Substitutions in a nanobody designed against a bacterial mRNA interferase

The target was a bacterial mRNA interferase, with this sequence: MKRGELWWASLPTPRGSEPGFRRPVVIVQSDMFTRSHIRTVIVAVVTTNVGLAEAPGNVMLTRGRNRLPKDSVINVSQVLTLDKSFLAGRVGHVSPRELAMLENGLRLVLAL

The starting nanobody, numbered sequentially along its chain, was: QLQLQESGPGLVKPSETLSLTCTVSGGSIKNDYDSWGWIRQPPGKGLEWIGHIYYGGFTHYNPSLENRVTISVDTSKNQFSLKLSSVTAADTAVYYCARRSFDEKTEKPSVYRGQGTLVTVSS

Folding the sequences together gives this model.
Amino acid sequence: MKRGELWWASLPTPRGSEPGFRRPVVIVQSDMFTRSHIRTVIVAVVTTNVGLAEAPGNVMLTRGRNRLPKDSVINVSQVLTLDKSFLAGRVGHVSPRELAMLENGLRLVLAL
Amino acid sequence: QLQLQESGPGLVKPSETLSLTCTVSGGSIKNDYDSWGWIRQPPGKGLEWIGHIYYGGFTHYNPSLENRVTISVDTSKNQFSLKLSSVTAADTAVYYCARRSFDEKTEKPSVYRGQGTLVTVSS
């Protein structure tokens, strides 16, 4: 697991107690923290609701390059901490340009 | 149009393994955005999730059943299955297979289930 990798994850619903649903995520946690004894990883949710690409700081991901089946958007407003065991399979890695856009979007949304 | 059909024995003896198959038609089990699950409803009780799998093999089981449950997928037959070991009368229920996905526009779960099959555990 490395920063900028795309993974399929089992994400909880907003209503809480049901088994999670399969959605893609991008790892935003630094590699040093991910390789430590910490059991969790910080991710941003990736959505096929491509209208969200217009939100400030969000990043458009075109299908096929990273083995995502559909055009998608990294939603920088939806950041989660997950147990590493909820990451089901690696999809790919965002490009260096996409990673830079993601980092800028996170700074924007978090006022850093 | 997506259809899910449960199949398997309607009667299982105590201590044996309950085995069900779900055949998927009108769609593909090989879908990255879906998971495939089993639900049951004991007589006079509510629905209980058993577990789910996606075609790559990752599973998530109900903790109360996880020691007795195996869910598997056969992509070549467009099927997934349930095995529940060491059954008792408490495992008598209507068993449903289901496709589970998340509708990102509404931010709501979407669960499409089959018609169900009654499995009775009796000697």
């Amino acid at each position: 697991m490395k920063r900028g990798e795309l993974w399929w994850a089992s994400l909880p619903t907003p209503r809480g107690s049901e088994p999670g649903f399969r959605r893609p995520v991008v790892i935003v946690q630094s590699d040093m923290f991910t390789r430590s004894h910490i059991r969790t990883v910080i991710v941003a949710v990736v959505t096929t609701n491509v209208g969200l690409a217009e939100a400030p700081g969000n990043v458009m991901l075109t299908r096929g390059r990273n083995r995502l089946p559909k055009d998608s958007v990294i939603n920088v407003s939806q950041v989660l901490t997950l147990d590493k065991s909820f990451l089901a399979g690696r999809v790919g890695h965002v490009s260096p340009r996409e990673l830079a856009m993601l980092e800028n979007g996170l700074r924007l949304v978090l006022a850093l | 149009q997506l259809q899910l059909q449960e199949s398997g024995p309607g009667l299982v003896k105590p201590s044996e393994t309950l085995s069900l198959t779900c055949t998927v038609s009108g769609g593909s089990i090989k879908n990255d955005y879906d998971s495939w699950g089993w639900i049951r409803q004991p007589p006079g009780k509510g629905l209980e999730w058993i577990g789910h799998i996606y075609y790559g093999g990752f599973t998530h089981y109900n903790p109360s059943l996880e020691n007795r449950v195996t869910i598997s997928v056969d992509t070549s037959k467009n099927q997934f299955s349930l095995k529940l070991s060491s059954v008792t009368a408490a495992d008598t229920a209507v068993y449903y297979c289901a496709r589970r996905s998340f509708d990102e526009k509404t931010e709501k779960p979407s669960v499409y289930r089959g018609q169900g099959t009654l499995v009775t555990v009796s000697s």

All structures and outcomes here were computed, not measured, with each change judged by how a structure prediction model rated the interface.

The first variant was Y33D+K105F. In the nanobody's CDR1, Y33 lay against target W8, T48, P69 and K70, while K105 in CDR3 only grazed target N49. Predicted affinity fell far below that of the starting design, which remained the baseline. The variant could not be placed reliably on the target. Trading a well-packed ring for a short, charged side chain was the likelier cause, although the two substitutions were not separated.

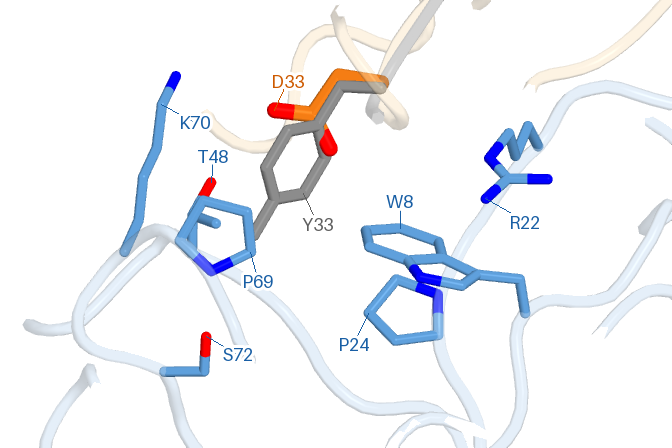
Y33D overlaid on the baseline pose near target W8, T48, P69 and K70, with the old side chain gray, the new one orange and target residues blue. Only one of the repeated predictions is pictured each time, with dashes for its possible hydrogen bonds; some don't hold up in repeat predictions, and the text doesn't count them.

D32Y changed the neighboring CDR1 residue, which touched target W8 and P69 and made a backbone hydrogen bond to target R22. The substitution was predicted to weaken binding. No dependable pose emerged, but a tyrosine ring may have been too bulky for the space beside W8.

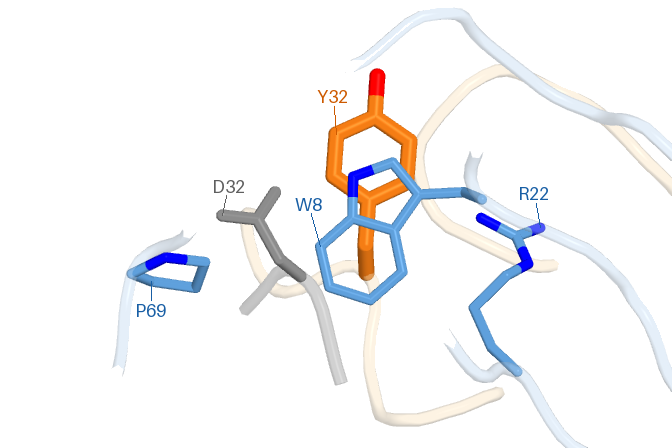
D32Y beside target W8, R22 and P69.

H52E+Y54L altered CDR2, where H52 rested on target P19 and Y54 both packed against and hydrogen-bonded to target R22. Predicted affinity was much lower, and the binding geometry became uncertain. Leucine lacks tyrosine's hydroxyl, and glutamate offers no ring to lay against a proline, so either change could have been responsible.

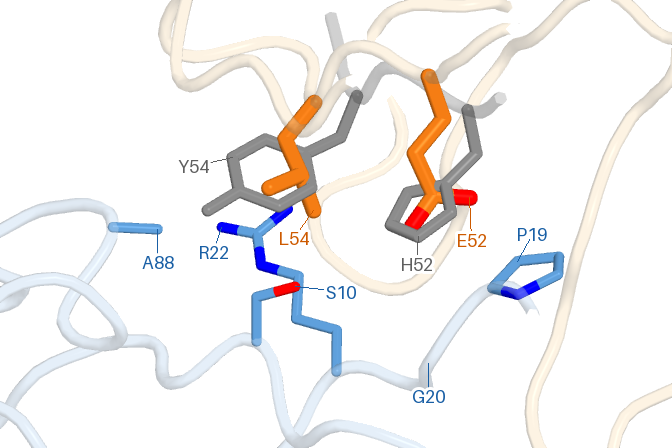
H52E+Y54L with target S10, P19, G20 and R22.

E104D shortened an acidic CDR3 side chain that formed a salt bridge with target R23 and both touched and hydrogen-bonded to target T47. Predicted affinity rose, and this variant became the baseline. D104 kept the salt bridge and the packing against T47, and it formed hydrogen bonds to the side chain and backbone of target T48. Elsewhere, nanobody Y54 gained a hydrogen bond to the backbone of target R22, while nanobody D32 lost its backbone bond to that residue. The shorter side chain probably seated the same charge more snugly among these polar groups.

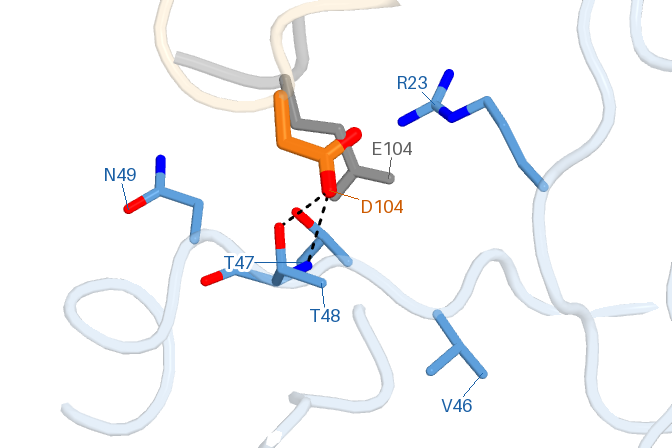
E104D among target R23, T47, T48 and N49.

Y33R replaced the tyrosine that, in the new baseline, contacted target W8, P24, T48, P69 and K70. It was predicted to be very harmful, and the model found no convincing complex. Arginine is large, but its flexible, charged side chain was probably a poor stand-in for an aromatic ring among tryptophan and prolines.

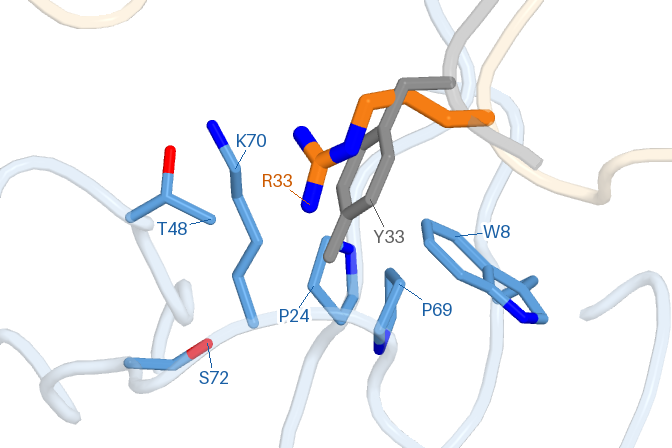
Y33R with target W8, P24, T48, P69 and K70.

D32L removed an aspartate that now formed a salt bridge with target R22 as well as touching target W8 and P69. Predicted affinity fell sharply, leaving no trustworthy pose. The lost charge may have mattered, or leucine, like tyrosine before it, may have fitted the space badly.

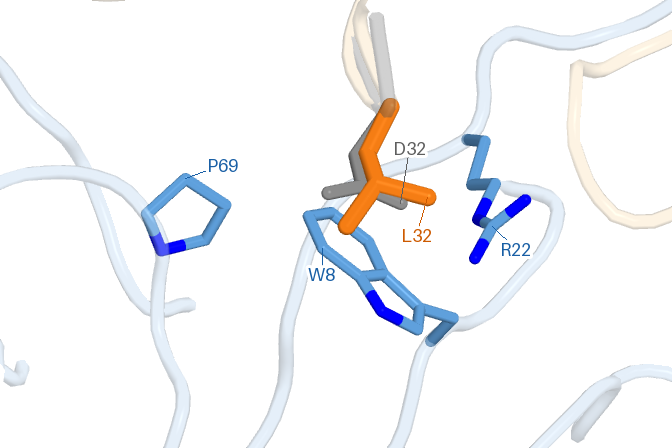
D32L overlaid on the baseline pose beside target W8, R22 and P69.

D104L put a hydrocarbon side chain in place of the carboxylate that linked target R23 and T48. This was predicted to weaken binding greatly. The modelled complex was unreliable, but leucine can supply neither a salt bridge nor side-chain hydrogen bonds, which plausibly explained the loss.

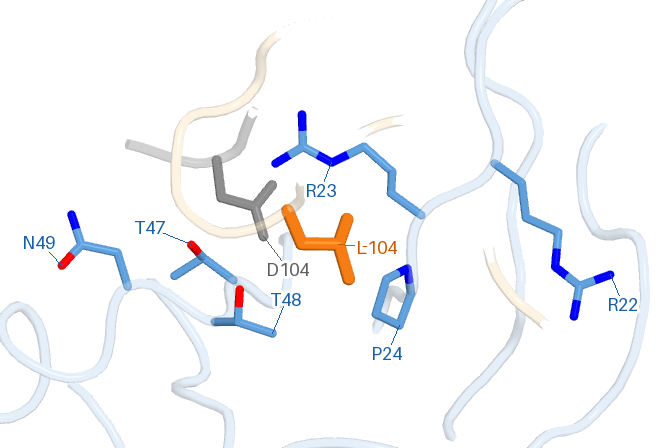
D104L near target R23, T47, T48 and N49.

D32P+F58A changed the aspartate beside target W8, R22 and P69 together with a CDR2 phenylalanine that lay against target S10 and A88. The pair was predicted to strengthen binding, and both substitutions entered the baseline. P32 still touched W8 but had no salt bridge, and A58 only brushed R22. Nanobody Y54 moved its hydrogen bond from the backbone of target R22 to that of G20. A charge at position 32 was evidently dispensable. Proline may have stiffened CDR1, or the smaller residue at 58 may have let CDR2 settle, but this variant alone could not apportion the gain.

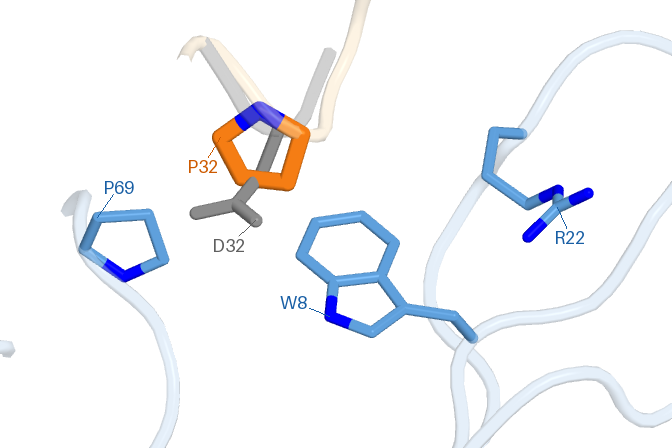
D32P beside target W8, R22 and P69.

D104L was then tried on this baseline, where D104 paired with target R23 and hydrogen-bonded to target T47 and T48. Once again predicted affinity was far lower, with no well-defined pose. The changes in CDR1 and CDR2 had apparently not reduced the reliance on this polar anchor.

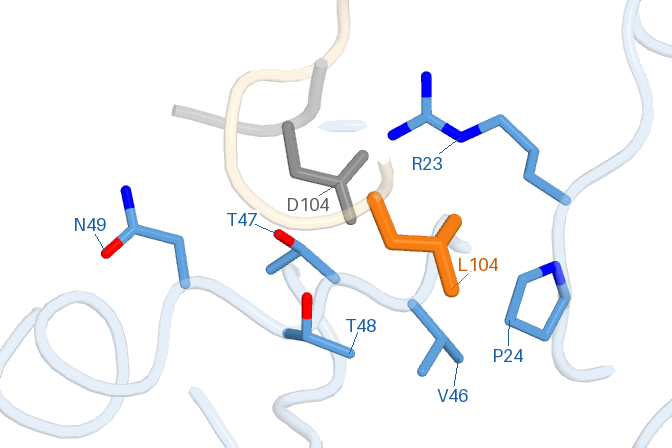
D104L with target R23, P24, T47 and T48.

H60R replaced a CDR2 histidine that rested against target P19. Predicted affinity was higher, so the arginine was carried forward. R60 touched the same proline and made no new polar interaction, so the contacts did not explain the improvement.

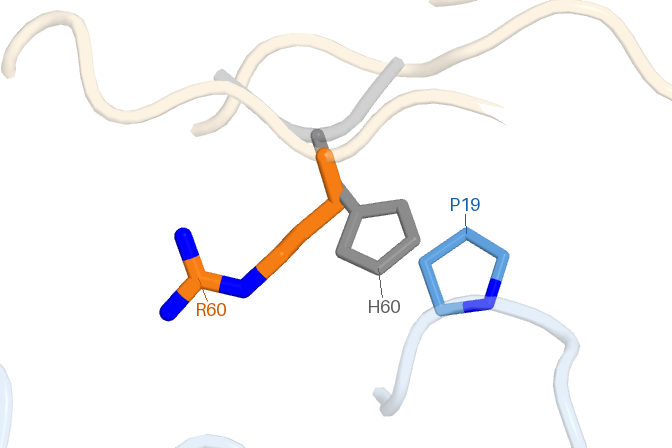
H60R next to target P19.

R100G+F102Y changed two CDR3 residues. R100 lay across target P19 and F21 and hydrogen-bonded to the P19 backbone, while F102 sat against target F21 and R23. Together the substitutions were predicted to be harmless but no help, and the baseline was kept. G100 made only glancing contact, and Y102 retained the ring's packing while adding a hydrogen bond to R23. Nanobody S35 and H52 gained hydrogen bonds to the backbone of target G20 as Y54 lost its own, and nanobody E107 lost a salt bridge to R23. Gains and losses such as these may have cancelled.

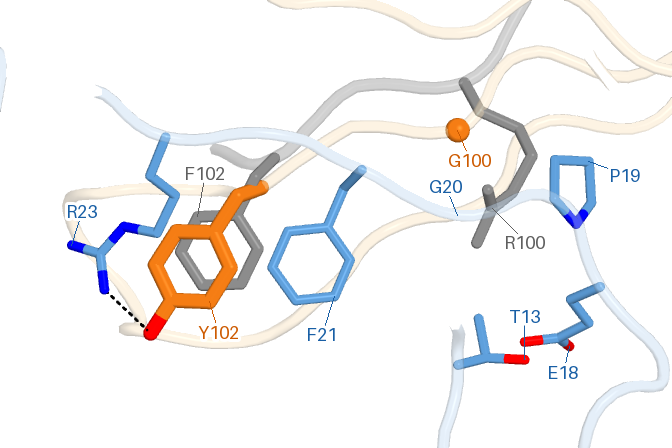
R100G+F102Y with target P19, G20, F21 and R23.

Y33F+S101F took the hydroxyl from the tyrosine lodged among target W8, P24, T48, P69 and K70, and enlarged a CDR3 serine that scarcely reached target F21. Predicted affinity fell steeply, and the nanobody's placement was uncertain. Since phenylalanine preserved the ring at 33, crowding at 101 was a reasonable suspect, though a need for the hydroxyl could not be excluded.

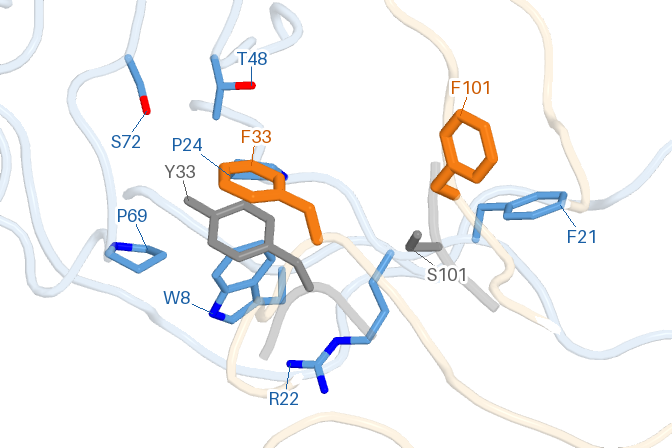
Y33F+S101F near target W8, F21, P24, T48 and P69.

Y33E+P109F replaced the same tyrosine along with a CDR3 proline that leaned on target F21. The combination was predicted to be severely harmful and gave no credible pose. This agreed with the other variants that placed a charge at 33, although added bulk at 109 could also have contributed.

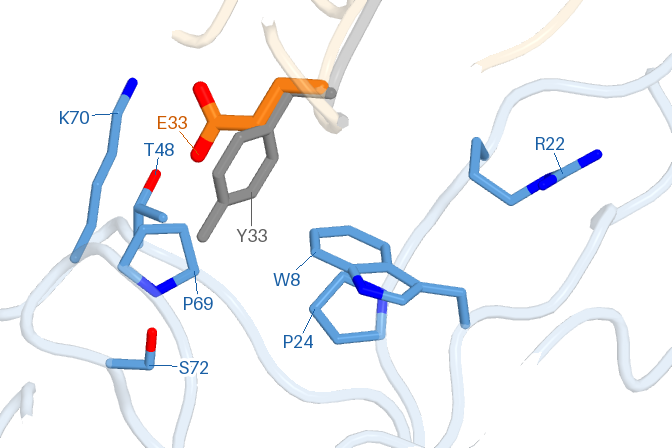
Y33E overlaid on the baseline pose among target W8, P24, T48, P69 and K70.

A58F restored the original phenylalanine where alanine had made only marginal contact with target R22. Predicted affinity was much lower. F58 packed against target A88 again, nanobody Y54 gained packing and a hydrogen bond with target S10, and nanobody R60 lost contact with target P19. These shifts did not clearly account for so large a drop, though the ring may have held CDR2 in a less favorable position. The reversal suggested that F58A had contributed to the earlier paired gain.

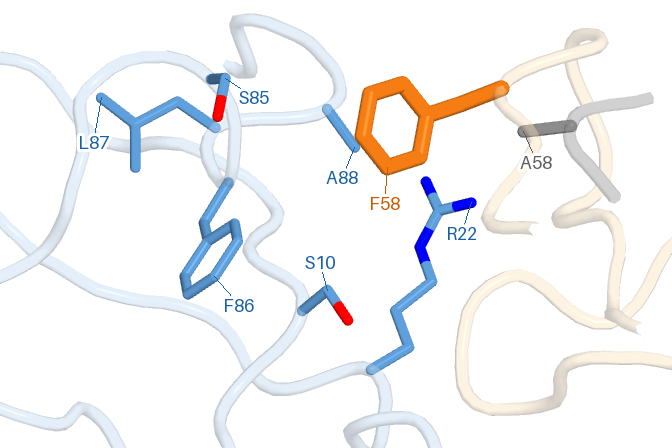
A58F near target S10, R22 and A88.

P32Y+D104Y placed tyrosines at the proline touching target W8 and at the aspartate engaging target R23, T47 and T48. The variant was predicted to weaken binding markedly, and no reliable arrangement was found. Both changes were suspect, since tyrosine at 32 and loss of the acid at 104 had each been unfavorable alone.

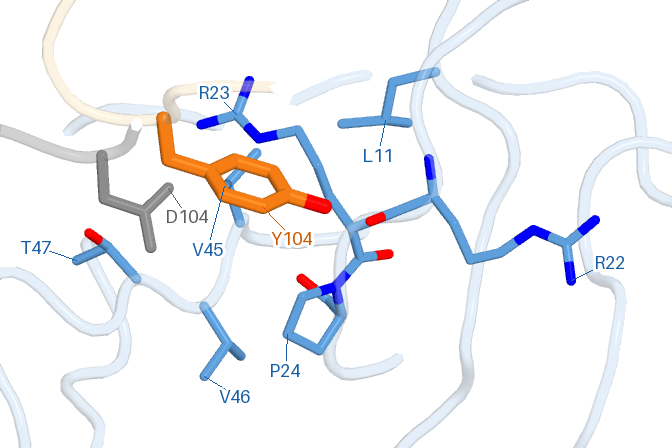
D104Y overlaid on the baseline pose near target R23, P24, V45 and T47.

D104A trimmed the same aspartate, the partner of target R23 and T48, to a methyl group. Predicted affinity fell a long way, and the pose was again in doubt. Alanine is too small to be a likely source of crowding, so the missing carboxylate was the simplest explanation common to alanine, leucine and tyrosine here.

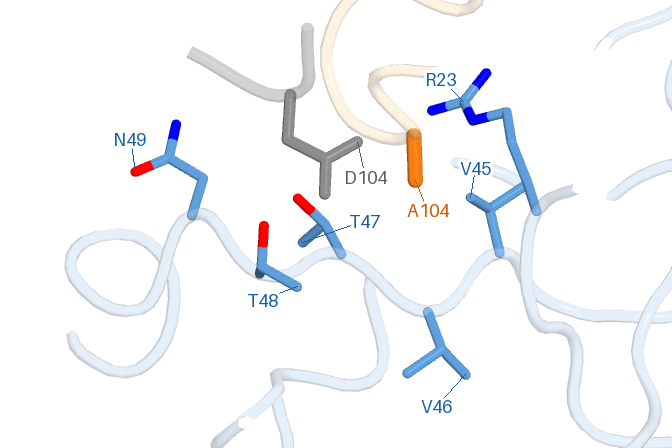
D104A overlaid on the baseline pose near target R23, T47, T48 and N49.

R100G, now on its own, removed the arginine that covered target P19 and F21 and bonded to the P19 backbone. It was predicted to be helpful and joined the baseline. G100 itself hardly met the target, but nanobody I39 now reached P19, S35 hydrogen-bonded to the backbone of target G20, and P32 gained a backbone hydrogen bond to target R22. Nanobody R60 lost its contact with P19. Removing the long side chain probably let the target loop sit deeper against the framework. Comparison with R100G+F102Y implied that tyrosine at 102 had offset this benefit despite its extra hydrogen bond.

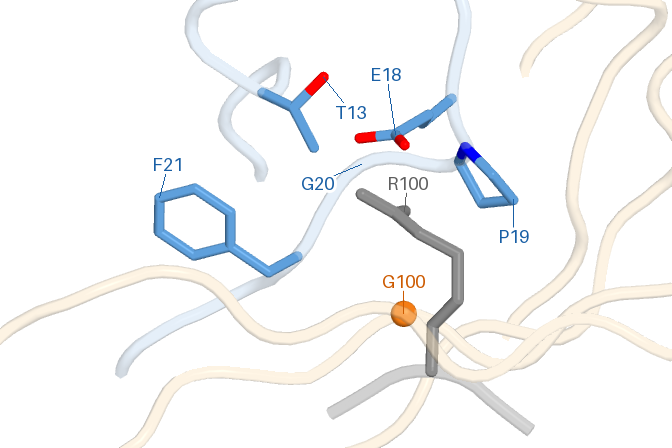
R100G with target E18, P19, G20 and F21.

G37L+F102W enlarged both a CDR1 glycine that just reached target P19 and the phenylalanine lying against target F21 and R23. Predicted affinity was far lower. L37 packed against P19 and W102 kept the same partners, but nanobody I39 lost P19, S35 lost its bond to target G20, and P32 lost contact with target P69. Leucine may have filled the space that the target loop had occupied, although the larger ring at 102 could have shared the blame.

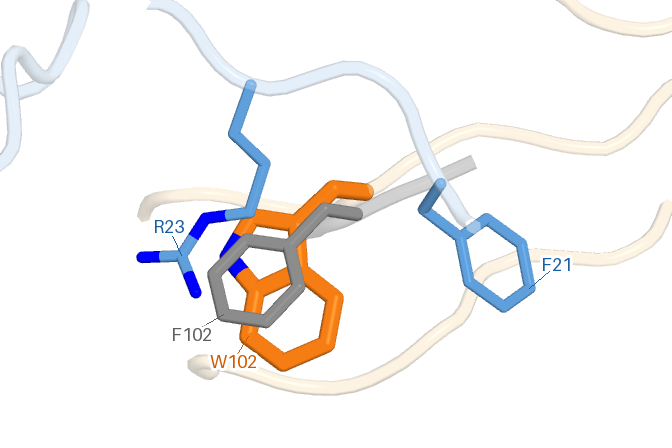
F102W against target F21 and R23.

The best design overall carried D32P+F58A+H60R+R100G+E104D, and its predicted affinity was far higher than that of the start. Its sequence was: QLQLQESGPGLVKPSETLSLTCTVSGGSIKNPYDSWGWIRQPPGKGLEWIGHIYYGGATRYNPSLENRVTISVDTSKNQFSLKLSSVTAADTAVYYCARGSFDDKTEKPSVYRGQGTLVTVSS

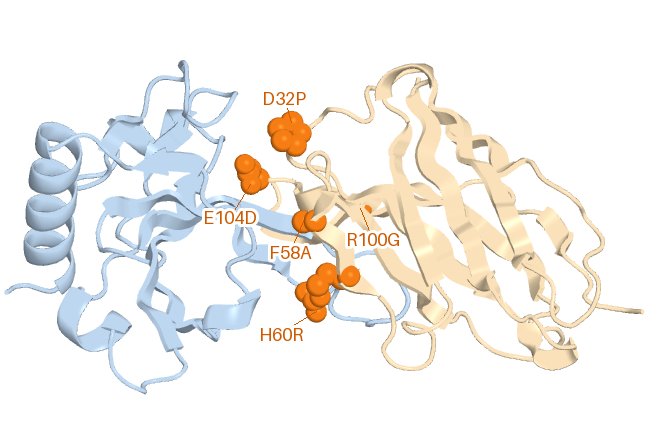
The whole final complex, with the target pale blue, the nanobody pale orange and the side chains that differ from the start as orange spheres.

Taken together, the predictions favored a nanobody with an aromatic anchor and an acidic one. Tyrosine at 33 covered the patch around target W8, P24 and P69, and aspartate at 104, in preference to glutamate, joined target R23 to T48. The target loop from S17 to F21 appeared to need room, which glycine at nanobody position 100, and perhaps at 37, provided. In the final model, nanobody I39, W49, A98 and V111 lined that loop, S35, H52 and Y54 hydrogen-bonded to its backbone, and F102 and P109 lay against target F21. Nanobody E107 added polar links to target R23 and Q78.

Around this core, the predictions favored alanine over phenylalanine at 58, arginine over histidine at 60 and phenylalanine over tyrosine at 102. Proline was accepted at 32, though never tested alone. They disfavored a charge at 33, leucine or tyrosine at 32, loss of the carboxylate at 104, and bulk that might keep target P19 from the framework, even when the larger side chain made contacts of its own.